The target is a putative pre-16S rRNA nuclease from Actinomycetota.

Target sequence: MQRGRRLAFDFGDVRIGVAVCDPDGILASPLITLKTSDRNLLHSLQSLLSEYEPIAIYIGKPSNMDGSAGSAVDKAEGFRHLMATITDAPISFIDERMSTVSAARSMRESGVSAKDAKSRIDQAAAVAILEFALAIEKNQR

Starting nanobody, numbered sequentially along the chain: QLQLVESGGGLVQAGGSMRLSCAASRNSGIFSMGWHRQAPGKQRELVAKIADSRTGYADSVKGRFTISRDNTKNTVYLQMNSLKVEDTAVYYCAADLPGTNRDYWGQGTQVTVSS

Folding the sequences together gives this model.
Amino acid sequence: MQRGRRLAFDFGDVRIGVAVCDPDGILASPLITLKTSDRNLLHSLQSLLSEYEPIAIYIGKPSNMDGSAGSAVDKAEGFRHLMATITDAPISFIDERMSTVSAARSMRESGVSAKDAKSRIDQAAAVAILEFALAIEKNQR
Amino acid sequence: QLQLVESGGGLVQAGGSMRLSCAASRNSGIFSMGWHRQAPGKQRELVAKIADSRTGYADSVKGRFTISRDNTKNTVYLQMNSLKVEDTAVYYCAADLPGTNRDYWGQGTQVTVSS
């Protein structure tokens, strides 16, 4: 695997969960939750990119059960397009049906305070996305 | 500047156990800490990493080595069990910080596993 950090985003209508990994691509960690409608969203994204200098970016892409594109998929594409305007790092989608993204969200109800629960769930989903992406990279030569 | 000091290395018989320690001069700004090793004539390789409560291991040491952290002492430990002659190496503590692409390295501690 190429050395360098990766960022992953669990993009949603209200919140964006963010995860980051170590430069060796071994540990995916929760980082922050952003508000999707924040007037300062672009600045916050630019600050993350400056601080972590990722070599790749992964975005969770929701899928409909019936295969339709849906508005959630369109909004995820809009987010990818926004990111492409502020970084040269390659940007890839990760299908949310992969691995533990749904399981991470469903476990939110079992052990966290209601005040922080939504933020931590979004970050846990972003970690699951990043863990899956890193596993794909590790299996490539 | 961040300083890392390893301790706990030495000679151990195959099948035995050993614990390495790495004390960091500070804990602020560190994203992850971990251990790498370099055997004679080989390239340095990752052994284990820890960030907060998350841990990761090289396949060759999974199930035998455990990394842990004592936040009150800014110290990371590597518990090495079921040691093999192939584990013989200089073990280096490393830390990574956001805003730089360079790791900080300790000076290393020798671990020698005899048959």

All structures and outcomes described here are computed predictions, and none has been tested in the laboratory.

## Round 1: position 98

Changing P to I at position 98, in the binder's CDR3, gives a far lower predicted affinity than that of the starting design, which remains the reference. The proline rests against the target's E51 and Y52, whereas the mutant cannot be placed reliably on the target. In this sequence, the loop may depend on the rigid ring to hold its shape.

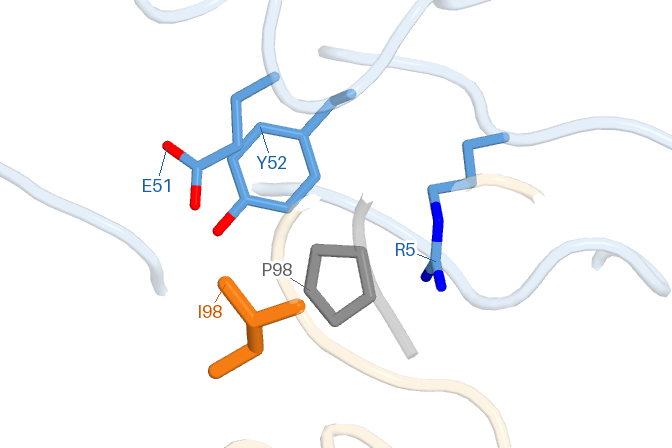
P to I at position 98 beside target R5, E51 and Y52, with the old side chain gray, the new one orange and target residues blue. In every panel, a dashed line is a polar contact in that particular model; the discussion ignores those that don't recur across predictions.

## Round 2: position 97

With L to I at position 97 of CDR3, the nanobody is predicted to bind more tightly, and this mutant becomes the reference. The leucine's backbone hydrogen-bonds to target R5, which isoleucine only grazes. Elsewhere, binder D103 no longer sits close to the like charge of target D24. Relief of that repulsion may help, but the local contacts do not explain the gain.

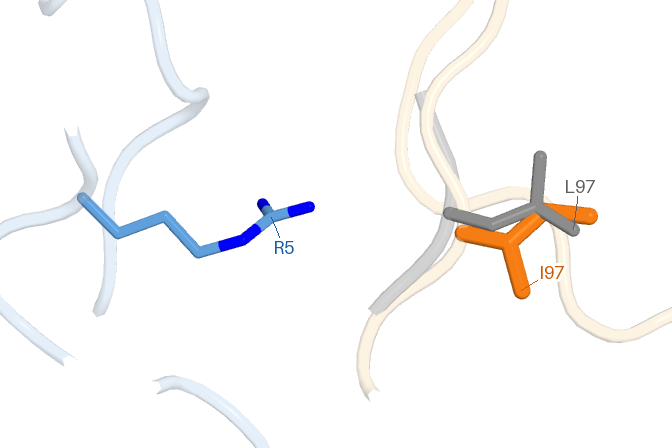
L to I at position 97, with target R5.

## Round 3: position 103

The mutation D to I at position 103, in CDR3, is computed to be highly unfavorable. The aspartate forms a salt bridge with target R3. Isoleucine has no charge to offer, and the mutant finds no dependable binding mode, which suggests that the ion pair helps anchor the loop.

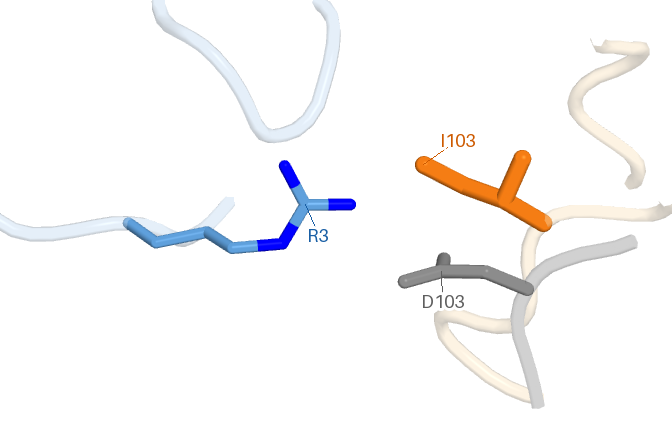
D to I at position 103, with target R3.

## Round 4: position 98

P to A at position 98 is expected to give a weaker binder. Alanine hardly reaches target E51 and Y52, against which proline packs. A new hydrogen bond from the backbone of binder T100 to target R5 and the separation of binder K62 from target K138 apparently fail to make up for the lost packing.

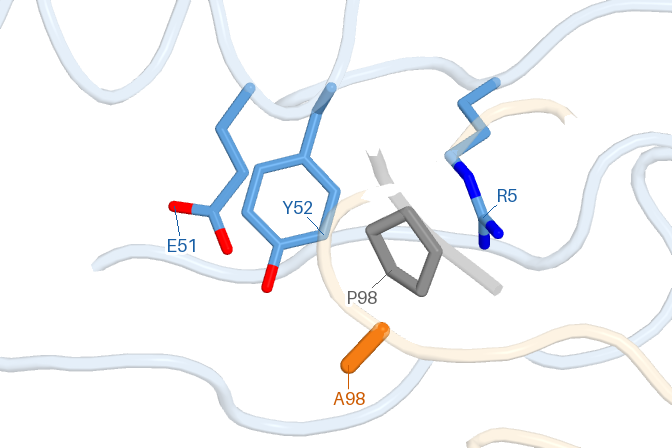
P to A at position 98, with target R5, E51 and Y52.

## Round 5: position 31

Predicted affinity is lower after F to M at position 31, in CDR1. The phenyl ring lies across target V20, C21, D22 and S29, while methionine keeps only V20. Both side chains are hydrophobic, so the breadth of the ring is probably what matters.

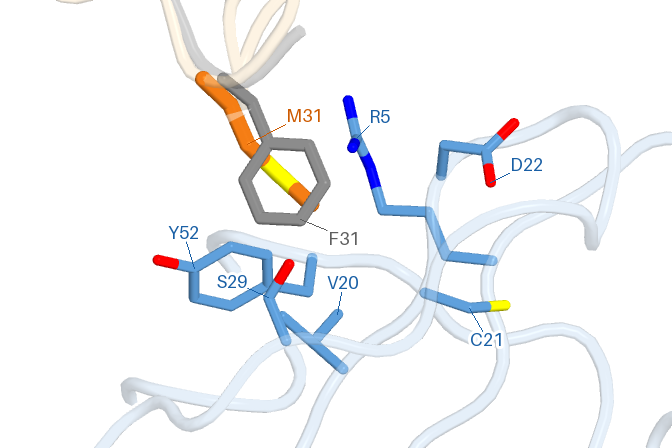
F to M at position 31, with target R5, V20, C21, D22, S29 and Y52.

## Round 6: position 96

A binder carrying D to E at position 96, in CDR3, is predicted to bind much more weakly. The aspartate makes a salt bridge to target R5 and sits against P23; with glutamate, the model settles on no convincing complex. Since the charge is unchanged, the extra methylene seems to be a poor fit.

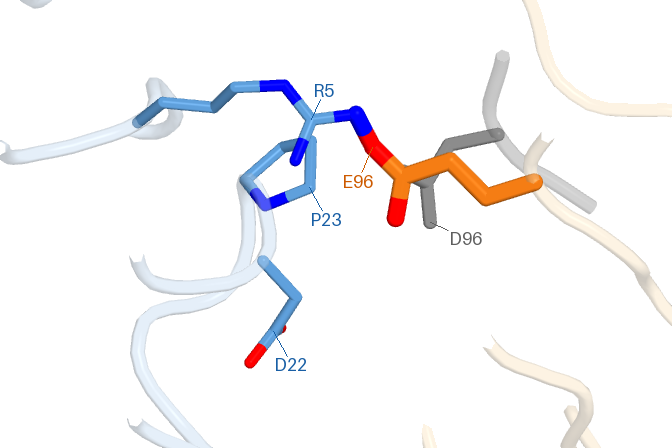
D to E at position 96, with target R5, D22 and P23.

## Round 7: position 32

In CDR1, S to K at position 32 is computed to be strongly unfavorable. Serine just brushes target D22. Lysine could in principle pair with that acid, yet the mutant's placement becomes uncertain, perhaps because there is no room for so long a side chain.

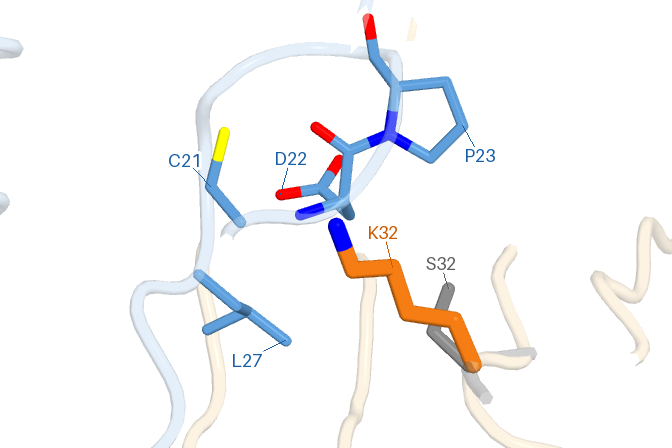
S to K at position 32, laid onto the reference pose, with target C21, D22, P23 and L27.

## Round 8: position 96

D to Y at position 96 lowers predicted affinity sharply. A neutral, bulky ring cannot reproduce the aspartate's salt bridge to target R5 and may crowd target P23. No trustworthy pose emerges to show which matters more.

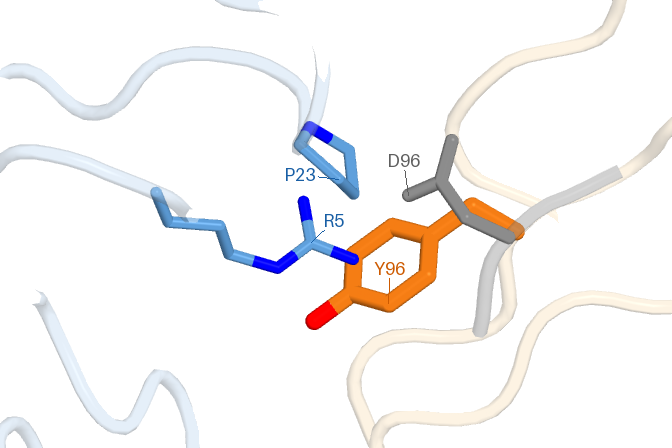
D to Y at position 96, laid onto the reference pose, with target R5 and P23.

## Round 9: position 56

G to Y at position 56, in CDR2, raises predicted affinity and is carried into the reference. Glycine scarcely meets target I26 and L27, whereas tyrosine packs against both. Covering these aliphatic side chains with a ring is the likely benefit.

The surrounding contacts shift too. Binder A51 now meets target L27 and binder P98 meets target R5, while binder L46 leaves target I26. Binder K49 stops packing against target D24 and is no longer near the positive charge of target R3.

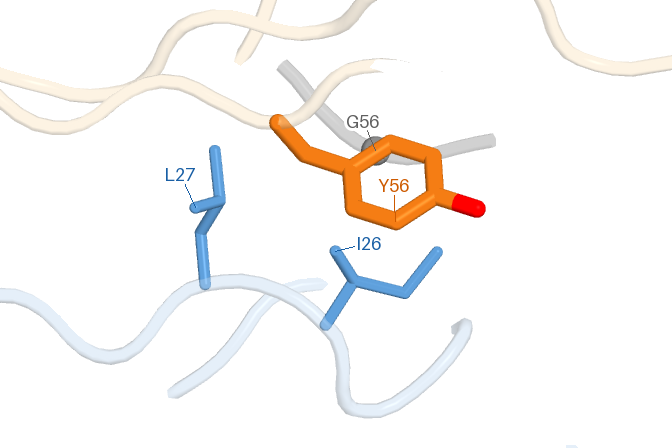
G to Y at position 56, with target I26 and L27.

## Round 10: position 98

Made in the current reference, P to I at position 98 is computed to be favorable, and it is kept. Isoleucine retains the packing against target E51 and Y52 but gives up proline's contact with R5. The backbone of binder I97 gains a hydrogen bond to that arginine, and binder L46 and K49 both settle against target I26.

The same mutation is computed to be very unfavorable in round 1, and the two backgrounds differ only at positions 97 and 56. One or both of those mutations may steady the complex enough for the loop to do without proline.

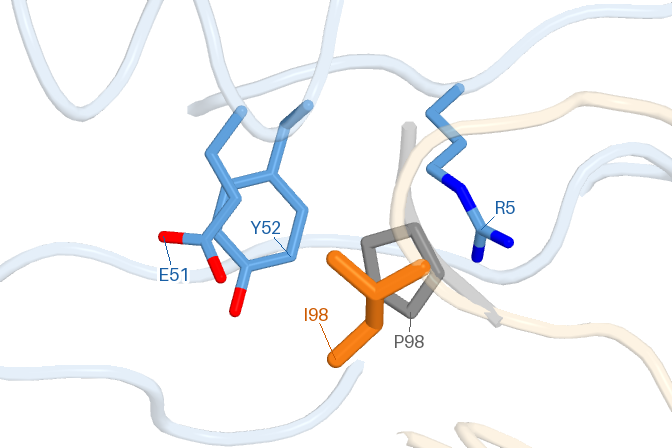
P to I at position 98, with target R5, E51 and Y52.

## Round 11: position 53

Predicted affinity is essentially unchanged by S to D at position 53, in CDR2, so the reference keeps its serine. Neither residue makes a lasting contact with the target, which probably explains why the added charge matters so little.

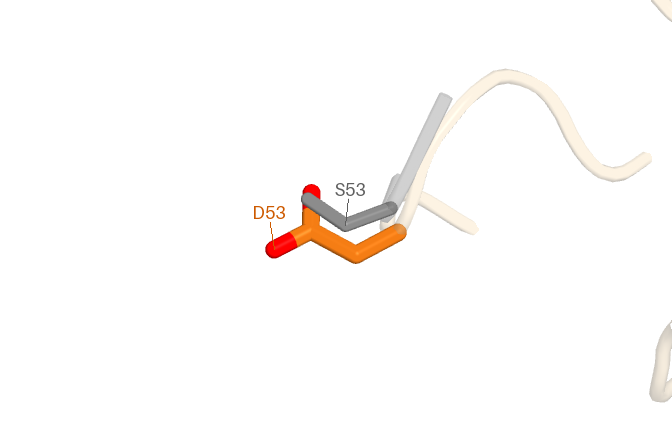
S to D at position 53, with no target residue near enough to draw.

## Round 12: position 98

After I to M at position 98, the nanobody is expected to be a much weaker binder. Methionine holds on to target Y52 but loses E51, and binder K49 comes away from target I26. A flexible, unbranched chain appears to fill this site less well than a compact one.

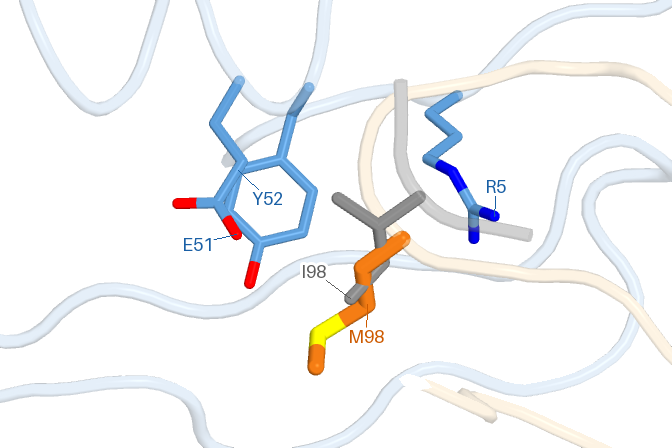
I to M at position 98, with target R5, E51 and Y52.

## Round 13: position 96

Repeated in the current reference, D to Y at position 96 is again predicted to bind far more weakly. Tyrosine packs against target D22 and P23, but the salt bridge to R5 is gone, as is the one between binder K49 and target D24. The backbone hydrogen bond to target R5 passes from binder I97 to I98, which trades its packing on target E51 for R5 and V20. The new packing seems a poor exchange for the ion pairs.

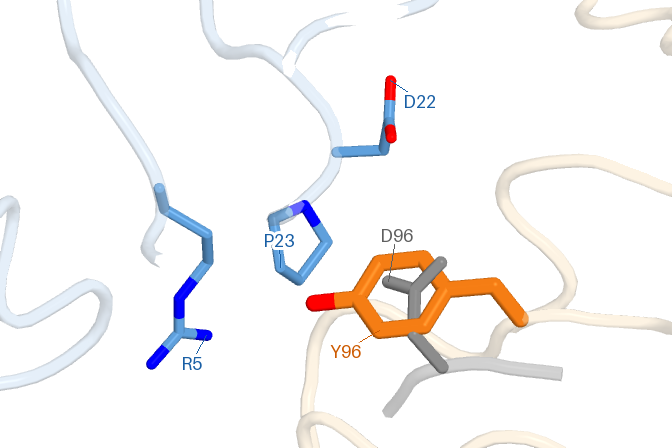
D to Y at position 96, with target R5, D22 and P23.

## Round 14: position 96

D to E at position 96, also repeated in the current reference, is computed to be highly unfavorable. The aspartate's contacts with target R5 and P23 give way to an ill-defined complex. The same result in two backgrounds suggests that the reach of the carboxylate matters along with its charge.

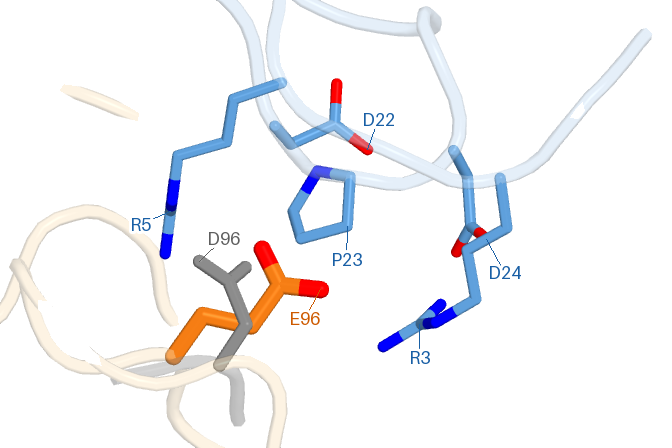
D to E at position 96, with target R3, R5, D22, P23 and D24.

## Round 15: position 49

With K to D at position 49, in CDR2, predicted affinity falls steeply. Lysine forms salt bridges with target D22 and D24 and lies against I26 and L27. Aspartate would face those acids with a negative charge of its own, and repulsion is a plausible reason why the mutant cannot be positioned with confidence.

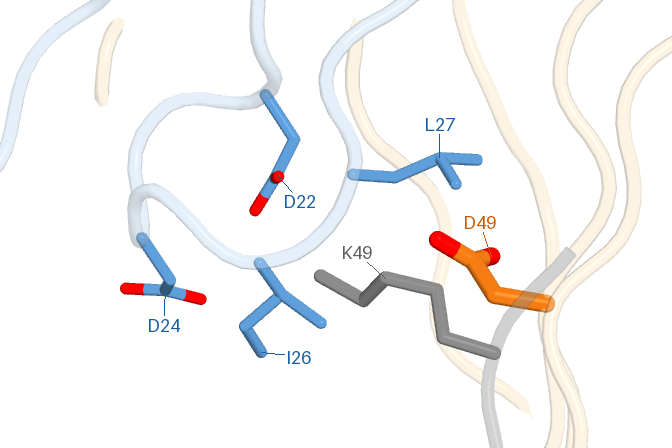
K to D at position 49, with target D22, D24, I26 and L27.

## Round 16: position 31

F to S at position 31 is expected to yield a far weaker binder. Serine hydrogen-bonds to target R5 but abandons the ring's packing on V20, C21, D22 and S29. Binder T100 loses its backbone hydrogen bond to target R5, while binder R54 gains contact with target S29. As with methionine, lost coverage is the likely cost.

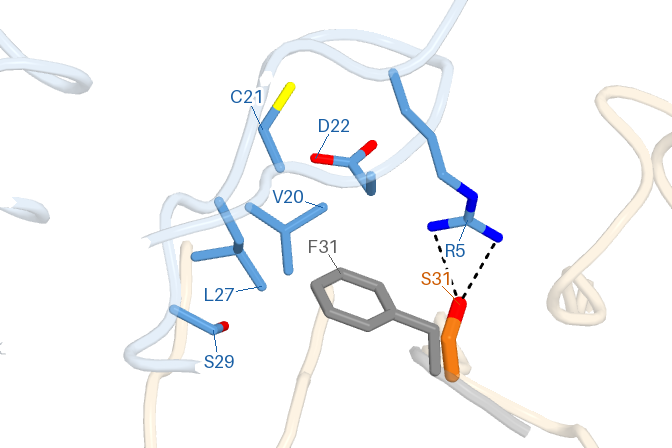
F to S at position 31, with target R5, V20, C21, D22, L27 and S29.

## Round 17: position 56

The mutant with Y to E at position 56 is predicted to bind much more weakly. Glutamate still packs against target I26 and L27, but the salt bridge from binder K49 to target D24 disappears. A carboxylate probably suits this hydrophobic patch poorly, and it may also compete for the lysine.

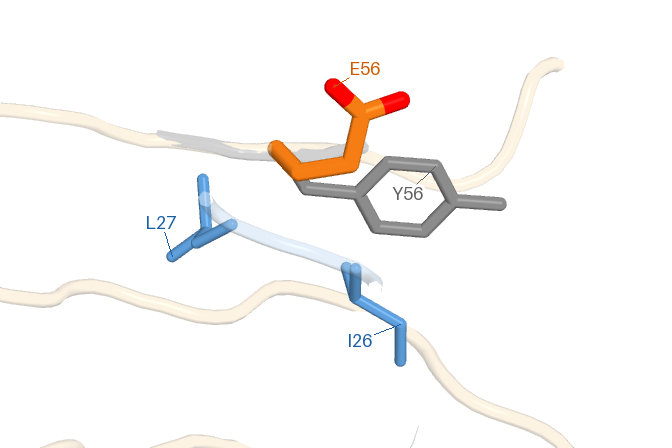
Y to E at position 56, with target I26 and L27.

## The resulting design

The best design is the reference established in round 10, which combines G to Y at position 56, L to I at position 97 and P to I at position 98. Its predicted affinity is far higher than that of the starting nanobody, although its interface is modelled with only moderate confidence.

Final sequence: QLQLVESGGGLVQAGGSMRLSCAASRNSGIFSMGWHRQAPGKQRELVAKIADSRTYYADSVKGRFTISRDNTKNTVYLQMNSLKVEDTAVYYCAADIIGTNRDYWGQGTQVTVSS

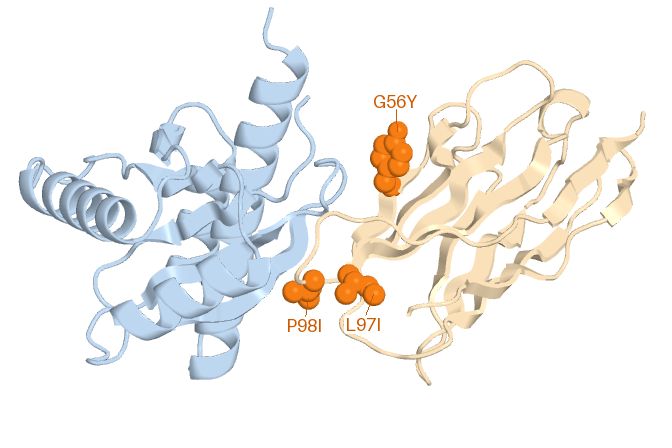
The final complex, with the target pale blue, the binder pale orange and the side chains that differ from the start as orange spheres.

## What the target wants from a binder

The predictions favor closely matched charges: binder D96 against target R5, binder D103 against target R3, and binder K49 against target D22 and D24. Binder R54 also pairs with target E131, though no mutation tests its importance.

Around these ion pairs, they favor well-shaped packing. That means a phenyl ring at binder position 31 over target V20, C21, D22 and S29, and tyrosine at binder position 56 over target I26 and L27. In CDR3, isoleucine is preferred to leucine at position 97, and position 98 needs a compact hydrophobic side chain that reaches both E51 and Y52 of the target. Isoleucine surpasses proline there in the background containing binder Y56 and I97, so a rejected mutation can be worth revisiting once the interface has changed.

The predictions argue against removing or reversing the paired charges, lengthening the acid at binder position 96, and replacing the ring at 31 with a flexible or small side chain. They likewise disfavor lysine at 32, glutamate at 56, and alanine or methionine at 98.